Target, the type III secretion negative regulator GrlR from Propionispora: MSKSIWSFQFRTKNLSFGAGTAVLDGDQLIGGDASFYHVGKLSFENDAITGSVCVNKHGTGPSFFGAIHSYTLSLTGHRKEDQMTLSGYMVENPLLKITMELTKILDLE

Starting design, a 64-residue minibinder: SKLKQAFLNNFDTLQWMIDEGYDQHARIAVELIDDALDQHPKVKKELAKDFESLINKIRAKFGN

Structure prediction before any mutation:
């Protein structure tokens, strides 16, 4: 199974936040930033992506969804070359939608 | 309505971010809530004054 390193950020219409790095190891996505780490799975069907990612606080400050320490993202999207764009929602607060954009940094062995 | 209450719960969270001084978090939350309101025009109209009040509090406390 392949391994690769990706940079990511979350986006709203006008702002970006939560930039970090992640490893994609087969279907496992594991990464984080200064405040949160995440562990999840991405399923690929051709260029279509579905995923579930658990986000956990390891730093100080609140999440961008309040004072919670852990939440689950339900994501769908697509990949094209070295890019993945995932959109979805927090299962615990499905009203709010978020976009995660990932860019491949390098392939690992 | 359950939908309107879900927005009001998110407004409470936004108010909490403002009160605690989480400037960037509050601004991100405004954009997430605004995008959600855009998908629900009737609720957006009903809650417009409440939402604008929160945005004005951000401007007053953290600047434009």
């Amino acid at each position: 199974m392949s391994k690769s390193i990706w940079s990511f950020q979350f986006r709203t219409k006008n702002l970006s936040f939560g930039a970090g790095t992640a490893v994609l190891d087969g279907d496992q996505l594991i990464g984080g930033d200064a405040s949160f780490y995440h562990v999840g799975k991405l399923s690929f069907e051709n260029d279509a992506i579905t995923g579930s990612v658990c986000v956990n606080k390891h730093g100080t400050g609140p999440s961008f969804f309040g004072a919670i320490h852990s939440y689950t993202l339900s994501l769908t999207g697509h990949r094209k070359e070295d890019q993945m764009t995932l959109s979805g929602y927090m299962v615990e607060n499905p009203l709010l939608k978020i976009t995660m954009e990932l860019t491949k940094i390098l392939d690992l062995e | 309505s359950k939908l309107k209450q879900a927005f009001l719960n998110n407004f409470d969270t936004l108010q909490w971010m403002i009160d605690e001084g989480y400037d960037q978090h509050a601004r991100i939350a405004v954009e997430l809530i605004d995008d959600a309101l855009d998908q629900h025009p009737k609720v957006k109209k009903e809650l417009a004054k409440d939402f604008e009040s929160l945005i004005n509090k951000i401007r007053a406390k953290f600047g434009n």

The site is made of target loops spanning T12 to F17, P62 to A67 and L95 to K97. From the binder's first helix, F7 rests on target L95, N10 hydrogen-bonds to N93, and W16 lies against P62, G66 and A67. In its second helix, H25 hydrogen-bonds to the backbone of target P62, I28 and L32 meet largely nonpolar side chains, and E31 hydrogen-bonds to the T12 to N14 loop. All structures and binding effects described here come from computation, not experiment.

## Trial 1: N10H/M17F/A29L

The N10H/M17F/A29L variant is examined for binding, and the predicted result is a gain over the starting design. Binder M17 only grazes target S63 to G66, whereas phenylalanine settles against P62, F64 and G66. Binder H10 keeps its contact with target L96 but gives up the hydrogen bond to N93, and L29 just reaches F64 and L96. The aromatic packing is a plausible source of the gain, though no mutation is isolated. This variant becomes the reference, the best design so far, on which further mutations are made.

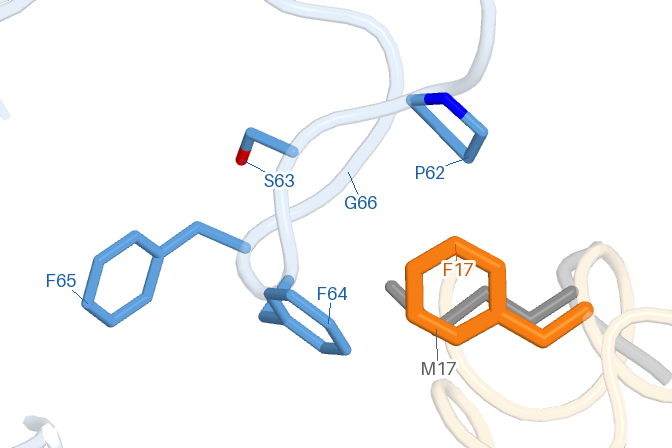
M17F beside target P62 to G66, with the old side chain gray, the new one orange and target residues blue. Here and below, any dashes link polar atoms that lie close in one sampled model; the text counts only contacts that most of the models share.

## Trial 2: F7H

If F7H goes ahead, the reference is predicted to remain the better binder. Histidine in the first helix still lies against target L95, and binder H10 now touches it too, while binder Q24 leaves target F64. The smaller, more polar ring is probably a poorer partner for leucine, so F7 stays.

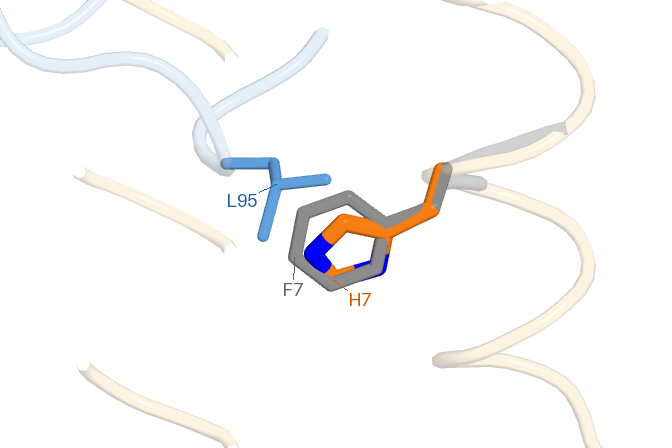
F7H beside target L95.

## Trial 3: Q24E

With Q24E, predicted binding holds about level. Glutamate in the second helix rests on target F64 as glutamine does, suggesting that this contact is indifferent to the added charge. The reference keeps Q24.

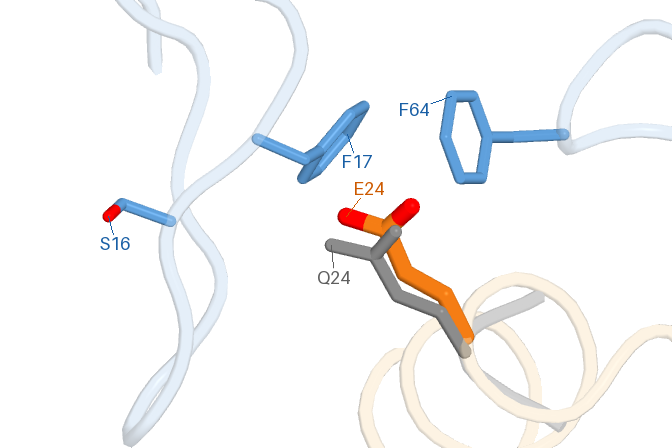
Q24E with target S16, F17 and F64.

## Trial 4: E31R

The binder bearing E31R is predicted to stick far worse than the reference. Binder E31 hydrogen-bonds to target T12 and N14 and to the backbone of K13 and N14. Arginine touches T12 and L15 but makes none of these bonds, and a new one from binder D35 to the K13 backbone does not compensate. The loop seems to favor an acceptor, which arginine's side chain is not. E31 is retained.

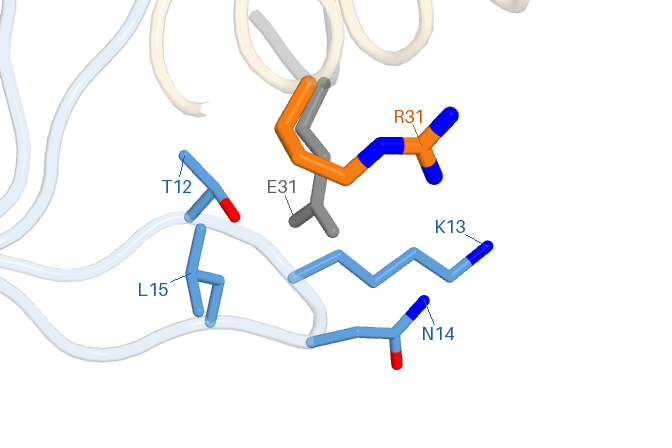
E31R against target T12, K13, N14 and L15.

## Trial 5: A6E/F17L/R27T

For A6E/F17L/R27T, the computed result is a loss relative to the reference. Binder positions 6 and 27 stay on the fringe, brushing target L95 and L15 respectively. Leucine at binder position 17 keeps target P62 but loses F64 and G66, and binder E31 loses its bond to the K13 backbone. The reduced packing is a likely cause, although this trial cannot separate the mutations. None is kept.

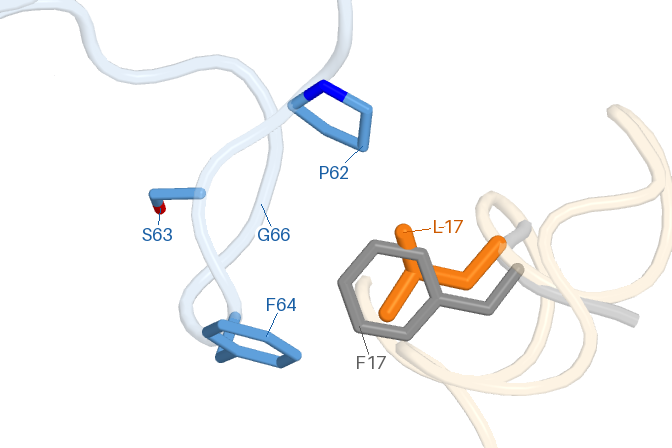
F17L with target P62, S63, F64 and G66.

## Trial 6: F17L/L32F/I33M

Should F17L/L32F/I33M be made, the reference is expected to be by far the better binder. The variant cannot be placed reliably on the target, so its contacts are unknown. In the reference, binder L32 sits among target T12, F65 and L96, while I33 only skims L96. Phenylalanine might crowd that space, compounding the loss of the ring at binder position 17, but this is conjecture. The reference stands.

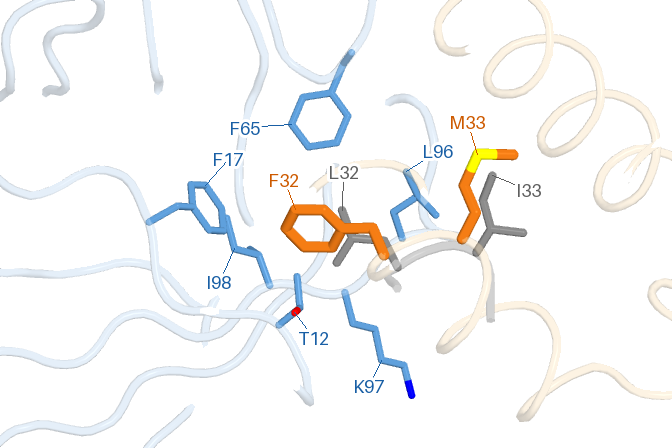
L32F and I33M near target T12, F65, L96 and I98.

## Trial 7: F17V/R27E/L29I

Under F17V/R27E/L29I, predicted binding worsens sharply. Valine at binder position 17 only grazes target G66, giving up P62 and F64. Binder I29 now leans on F64, E27 stays marginal at L15, and H10 and Y22 gain contacts. These additions plausibly fail to replace the missing ring, though the other mutations may share the blame. All are discarded.

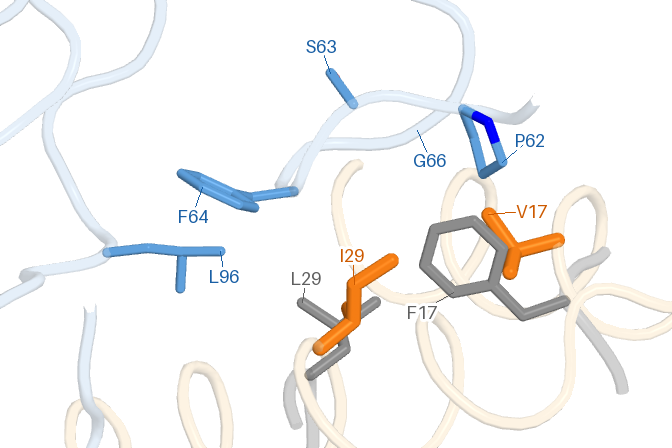
F17V and L29I with target P62, F64, G66 and L96.

## Trial 8: I28V

The binder carrying I28V is predicted to hold the target better than the reference does. Valine, shorter by one carbon, keeps isoleucine's contacts with target L15, F17 and F64, and binder L32 now reaches target I98. The smaller side chain may let the second helix seat more comfortably while still filling this hydrophobic patch. I28V enters the reference.

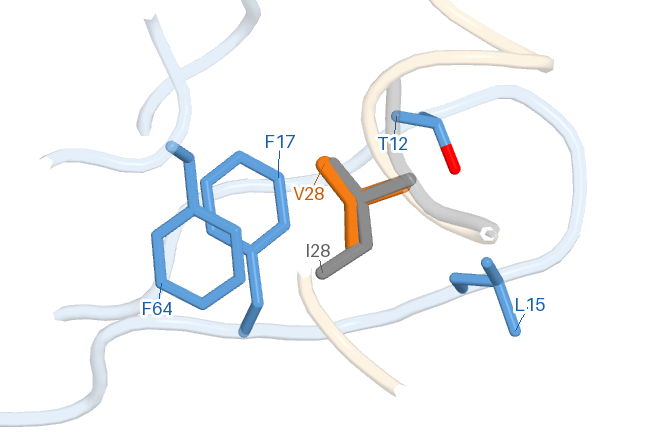
I28V among target T12, L15, F17 and F64.

## Trial 9: Q39E

Binding of the Q39E variant is computed to be roughly at parity with the reference. Neither residue, farther along the second helix, makes lasting contact with the target, which probably explains why the charge matters little. Q39 stays.

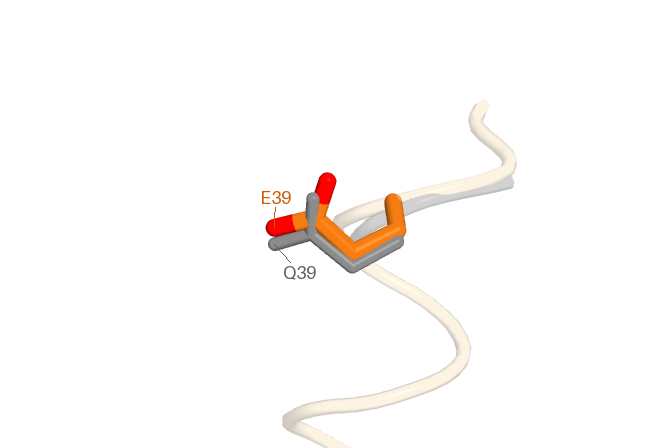
Q39E, with no target residue close enough to be drawn.

## Trial 10: E31P

If E31P is introduced, the reference is predicted to bind better. Proline touches only target T12 and forms none of glutamate's hydrogen bonds, and binder L32 slips off target I98. Proline may also distort the helix. The contacts do not explain why it costs less than arginine, and E31 is again retained.

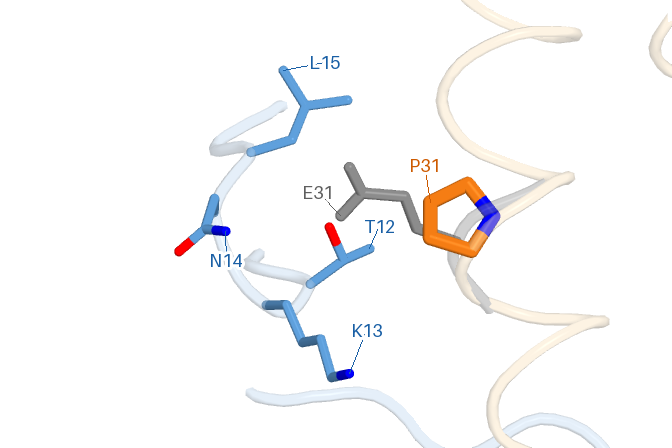
E31P beside target T12, K13, N14 and L15.

## Trial 11: Q24I

Q24I leaves predicted binding about where it is. Isoleucine makes only glancing contact with target F64, where glutamine lies against it, and binder W16 picks up target G66. Since glutamate is also tolerated, this position appears to contribute little. The reference is unchanged.

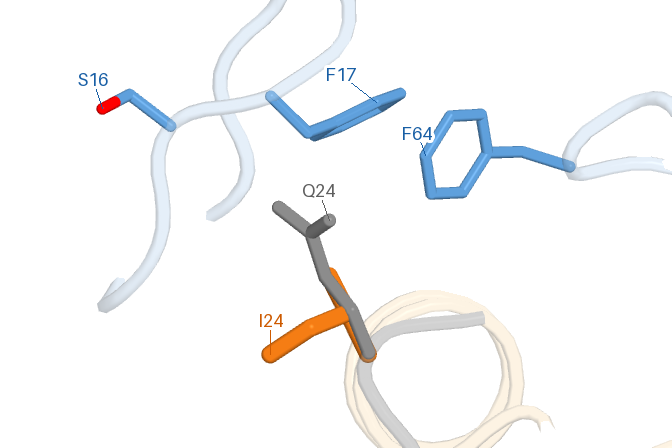
Q24I with target S16, F17 and F64.

## Trial 12: Y22F/Q24N/L32K

The Y22F/Q24N/L32K binder is expected to stick far less well than the reference, and no dependable model of the complex emerges. Y22F removes a hydroxyl from the loop residue resting on target P62, and Q24N alters a so far tolerant position. L32K puts a charge where leucine meets target T12, L96 and I98. The cost of burying lysine makes it the chief suspect, though it is not tested alone. Nothing is carried forward.

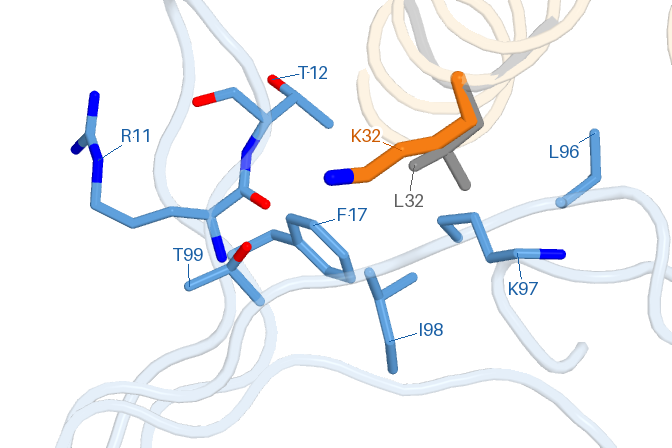
L32K, with the variant laid onto the earlier design's pose, near target T12, F17, L96 and I98.

## Trial 13: F17L

For F17L alone, the predicted result is a loss against the reference. Leucine again keeps target P62 while losing F64 and G66, and a new contact between binder T13 and target F65 does not make up for it. This isolates binder position 17 and suggests that a broad, flat ring spans the loop better than a branched aliphatic chain. Binder F17 stays.

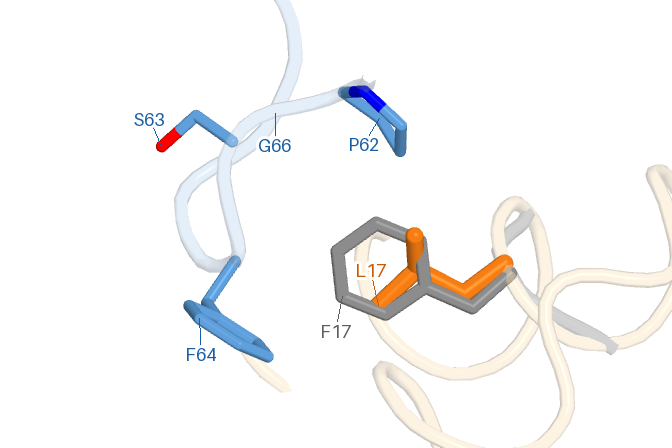
F17L against target P62, S63, F64 and G66.

## Trial 14: A6W/H10Y/V28A

If A6W/H10Y/V28A goes ahead, the reference is predicted to outperform it by a wide margin. Binder W6 spreads over target N93 to L95, and Y10 adds F65 and N93, hydrogen-bonding to the latter's backbone. However, binder A28 no longer reaches target L15, and H25 loses both F64 and its bond to the P62 backbone. The bulky rings may displace the binder, or alanine may leave a cavity. Despite the new contacts, the variant is dropped.

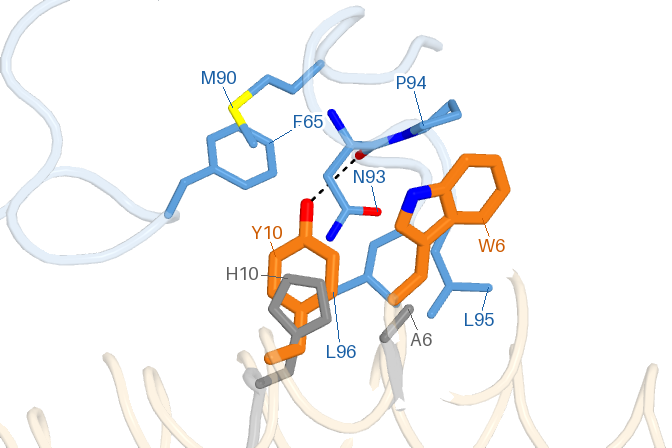
H10Y and A6W with target F65, N93, P94, L95 and L96.

## Trial 15: D35N

With D35N, computed binding is essentially unchanged. Aspartate in the second helix has no stable target partner, and asparagine merely brushes target K97, so the charge seems unimportant to the interface. D35 remains.

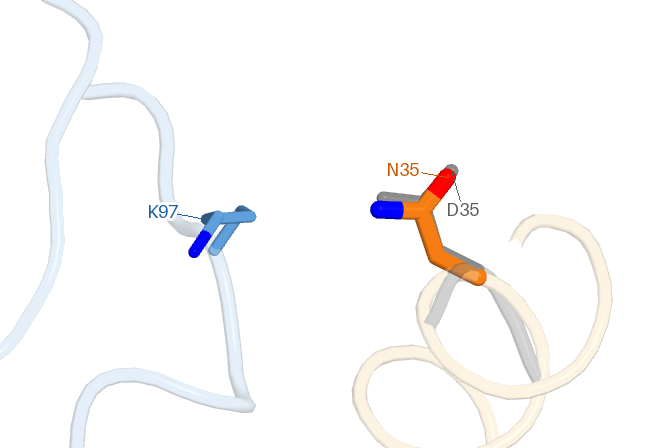
D35N near target K97.

## Trial 16: F7E

The binder bearing F7E is predicted to stick much more weakly than the reference. Glutamate still touches target L95, but contacts shift elsewhere: binder V28 loses target L15, and L32 trades I98 for F65. A carboxylate against leucine probably pays a desolvation penalty with nothing in return, consistent with the milder loss for histidine. F7 is kept.

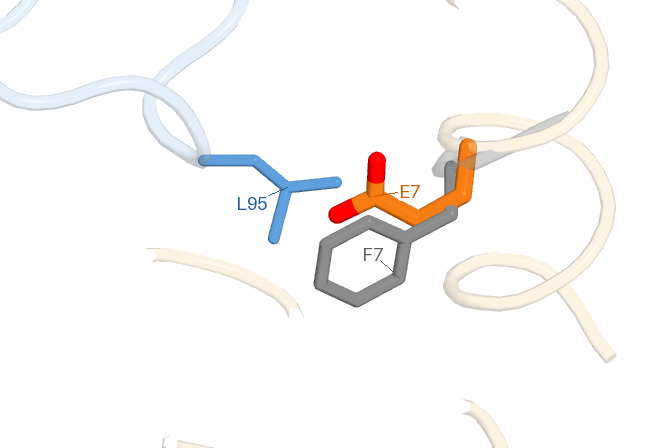
F7E beside target L95.

## Trial 17: F7M/F17R/V28A

For F7M/F17R/V28A, the predicted result is a large loss, with no trustworthy binding arrangement. The variant removes the binder's ring on target L95, puts a charge where its other ring covers P62 and F64, and shortens the side chain facing L15. Weakening these hydrophobic contacts together could explain the result, but their shares are unknown. The reference stands.

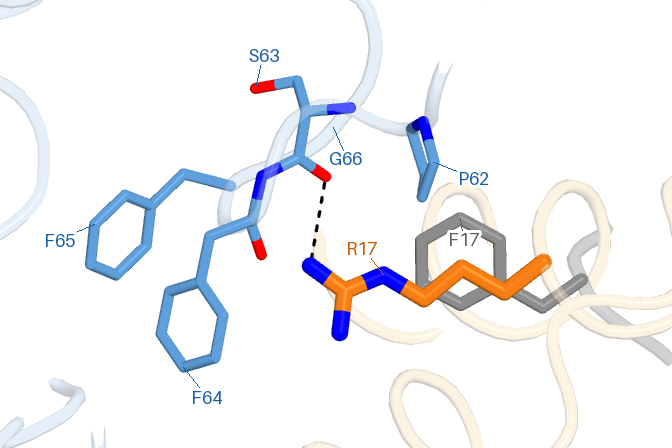
F17R with target P62 to G66.

## Trial 18: F7L/Q24I/E31Y

Were F7L/Q24I/E31Y adopted, the reference would be the better binder by prediction. Binder L7 still meets target L95, and I24 skims F64. Binder Y31 lies against target T12, N14 and L15 without any of glutamate's hydrogen bonds. Q24I alone is neutral, so suspicion falls on the missing bonds, the smaller residue at position 7, or both. None is kept.

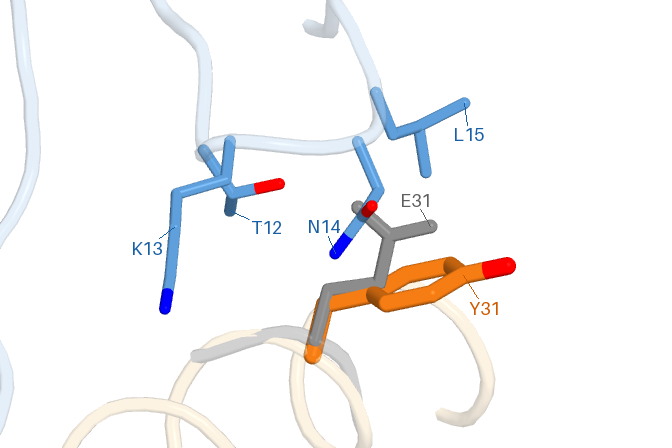
E31Y against target T12, K13, N14 and L15.

## Trial 19: T13D

With T13D, predicted binding improves on the reference. Threonine in the first helix only grazes target F65 and G66, whereas aspartate sits against G66 and hydrogen-bonds to the backbone of A67. Binder L32 also exchanges target I98 for F65. The carboxylate probably satisfies an exposed backbone amide, much as binder E31 appears to do at its loop. T13D is carried forward.

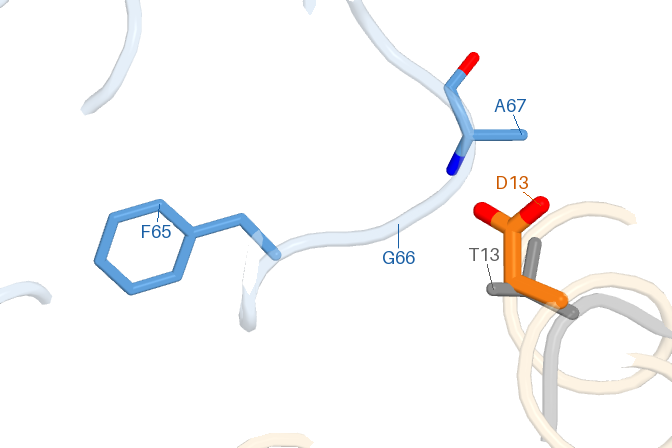
T13D with target F65, G66 and A67.

## What the target favors

The best design overall carries N10H/T13D/M17F/I28V/A29L. It is predicted to bind far better than the starting design, and its interface is modelled with confidence.

Final design: SKLKQAFLNHFDDLQWFIDEGYDQHARVLVELIDDALDQHPKVKKELAKDFESLINKIRAKFGN

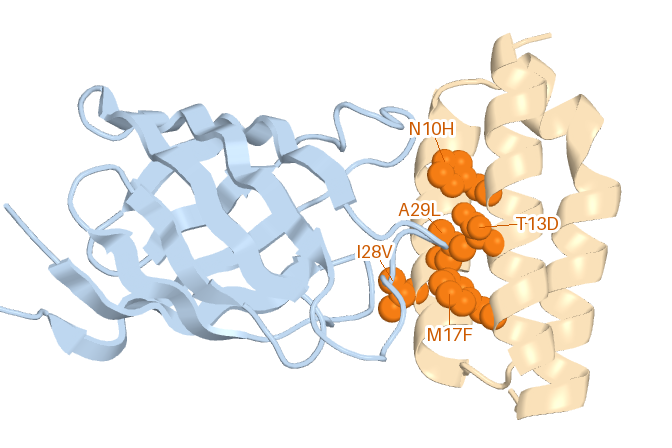
The whole final complex, with the target pale blue, the binder pale orange and side chains that differ from the start as orange spheres.

The predictions favor hydrophobic packing combined with acidic side chains that hydrogen-bond to the target's loops. On the binder, phenylalanine suits position 7, against target L95, and position 17, across P62, F64 and G66. Valine suits position 28, facing target L15, F17 and F64. Binder E31 engages the target's T12 to N14 loop, and D13 its A67 backbone. Binder L32 appears worth preserving, although it is only replaced alongside other mutations. Binder W16, H25 and A36 also contact the target but are never varied, and the separate contributions of H10, Y22 and L29 are unresolved.

The predictions disfavor polar or charged residues at binder position 7, smaller aliphatic ones at 17, and replacements at 31 that forfeit its hydrogen bonds. Alanine at 28 and phenylalanine or lysine at 32 call for caution, since they appear only in combinations that fare much worse. Positions 24, 35 and 39 tolerate the single mutations tried. Added contacts alone do not ensure better predicted binding, and a slightly smaller side chain can be the better fit.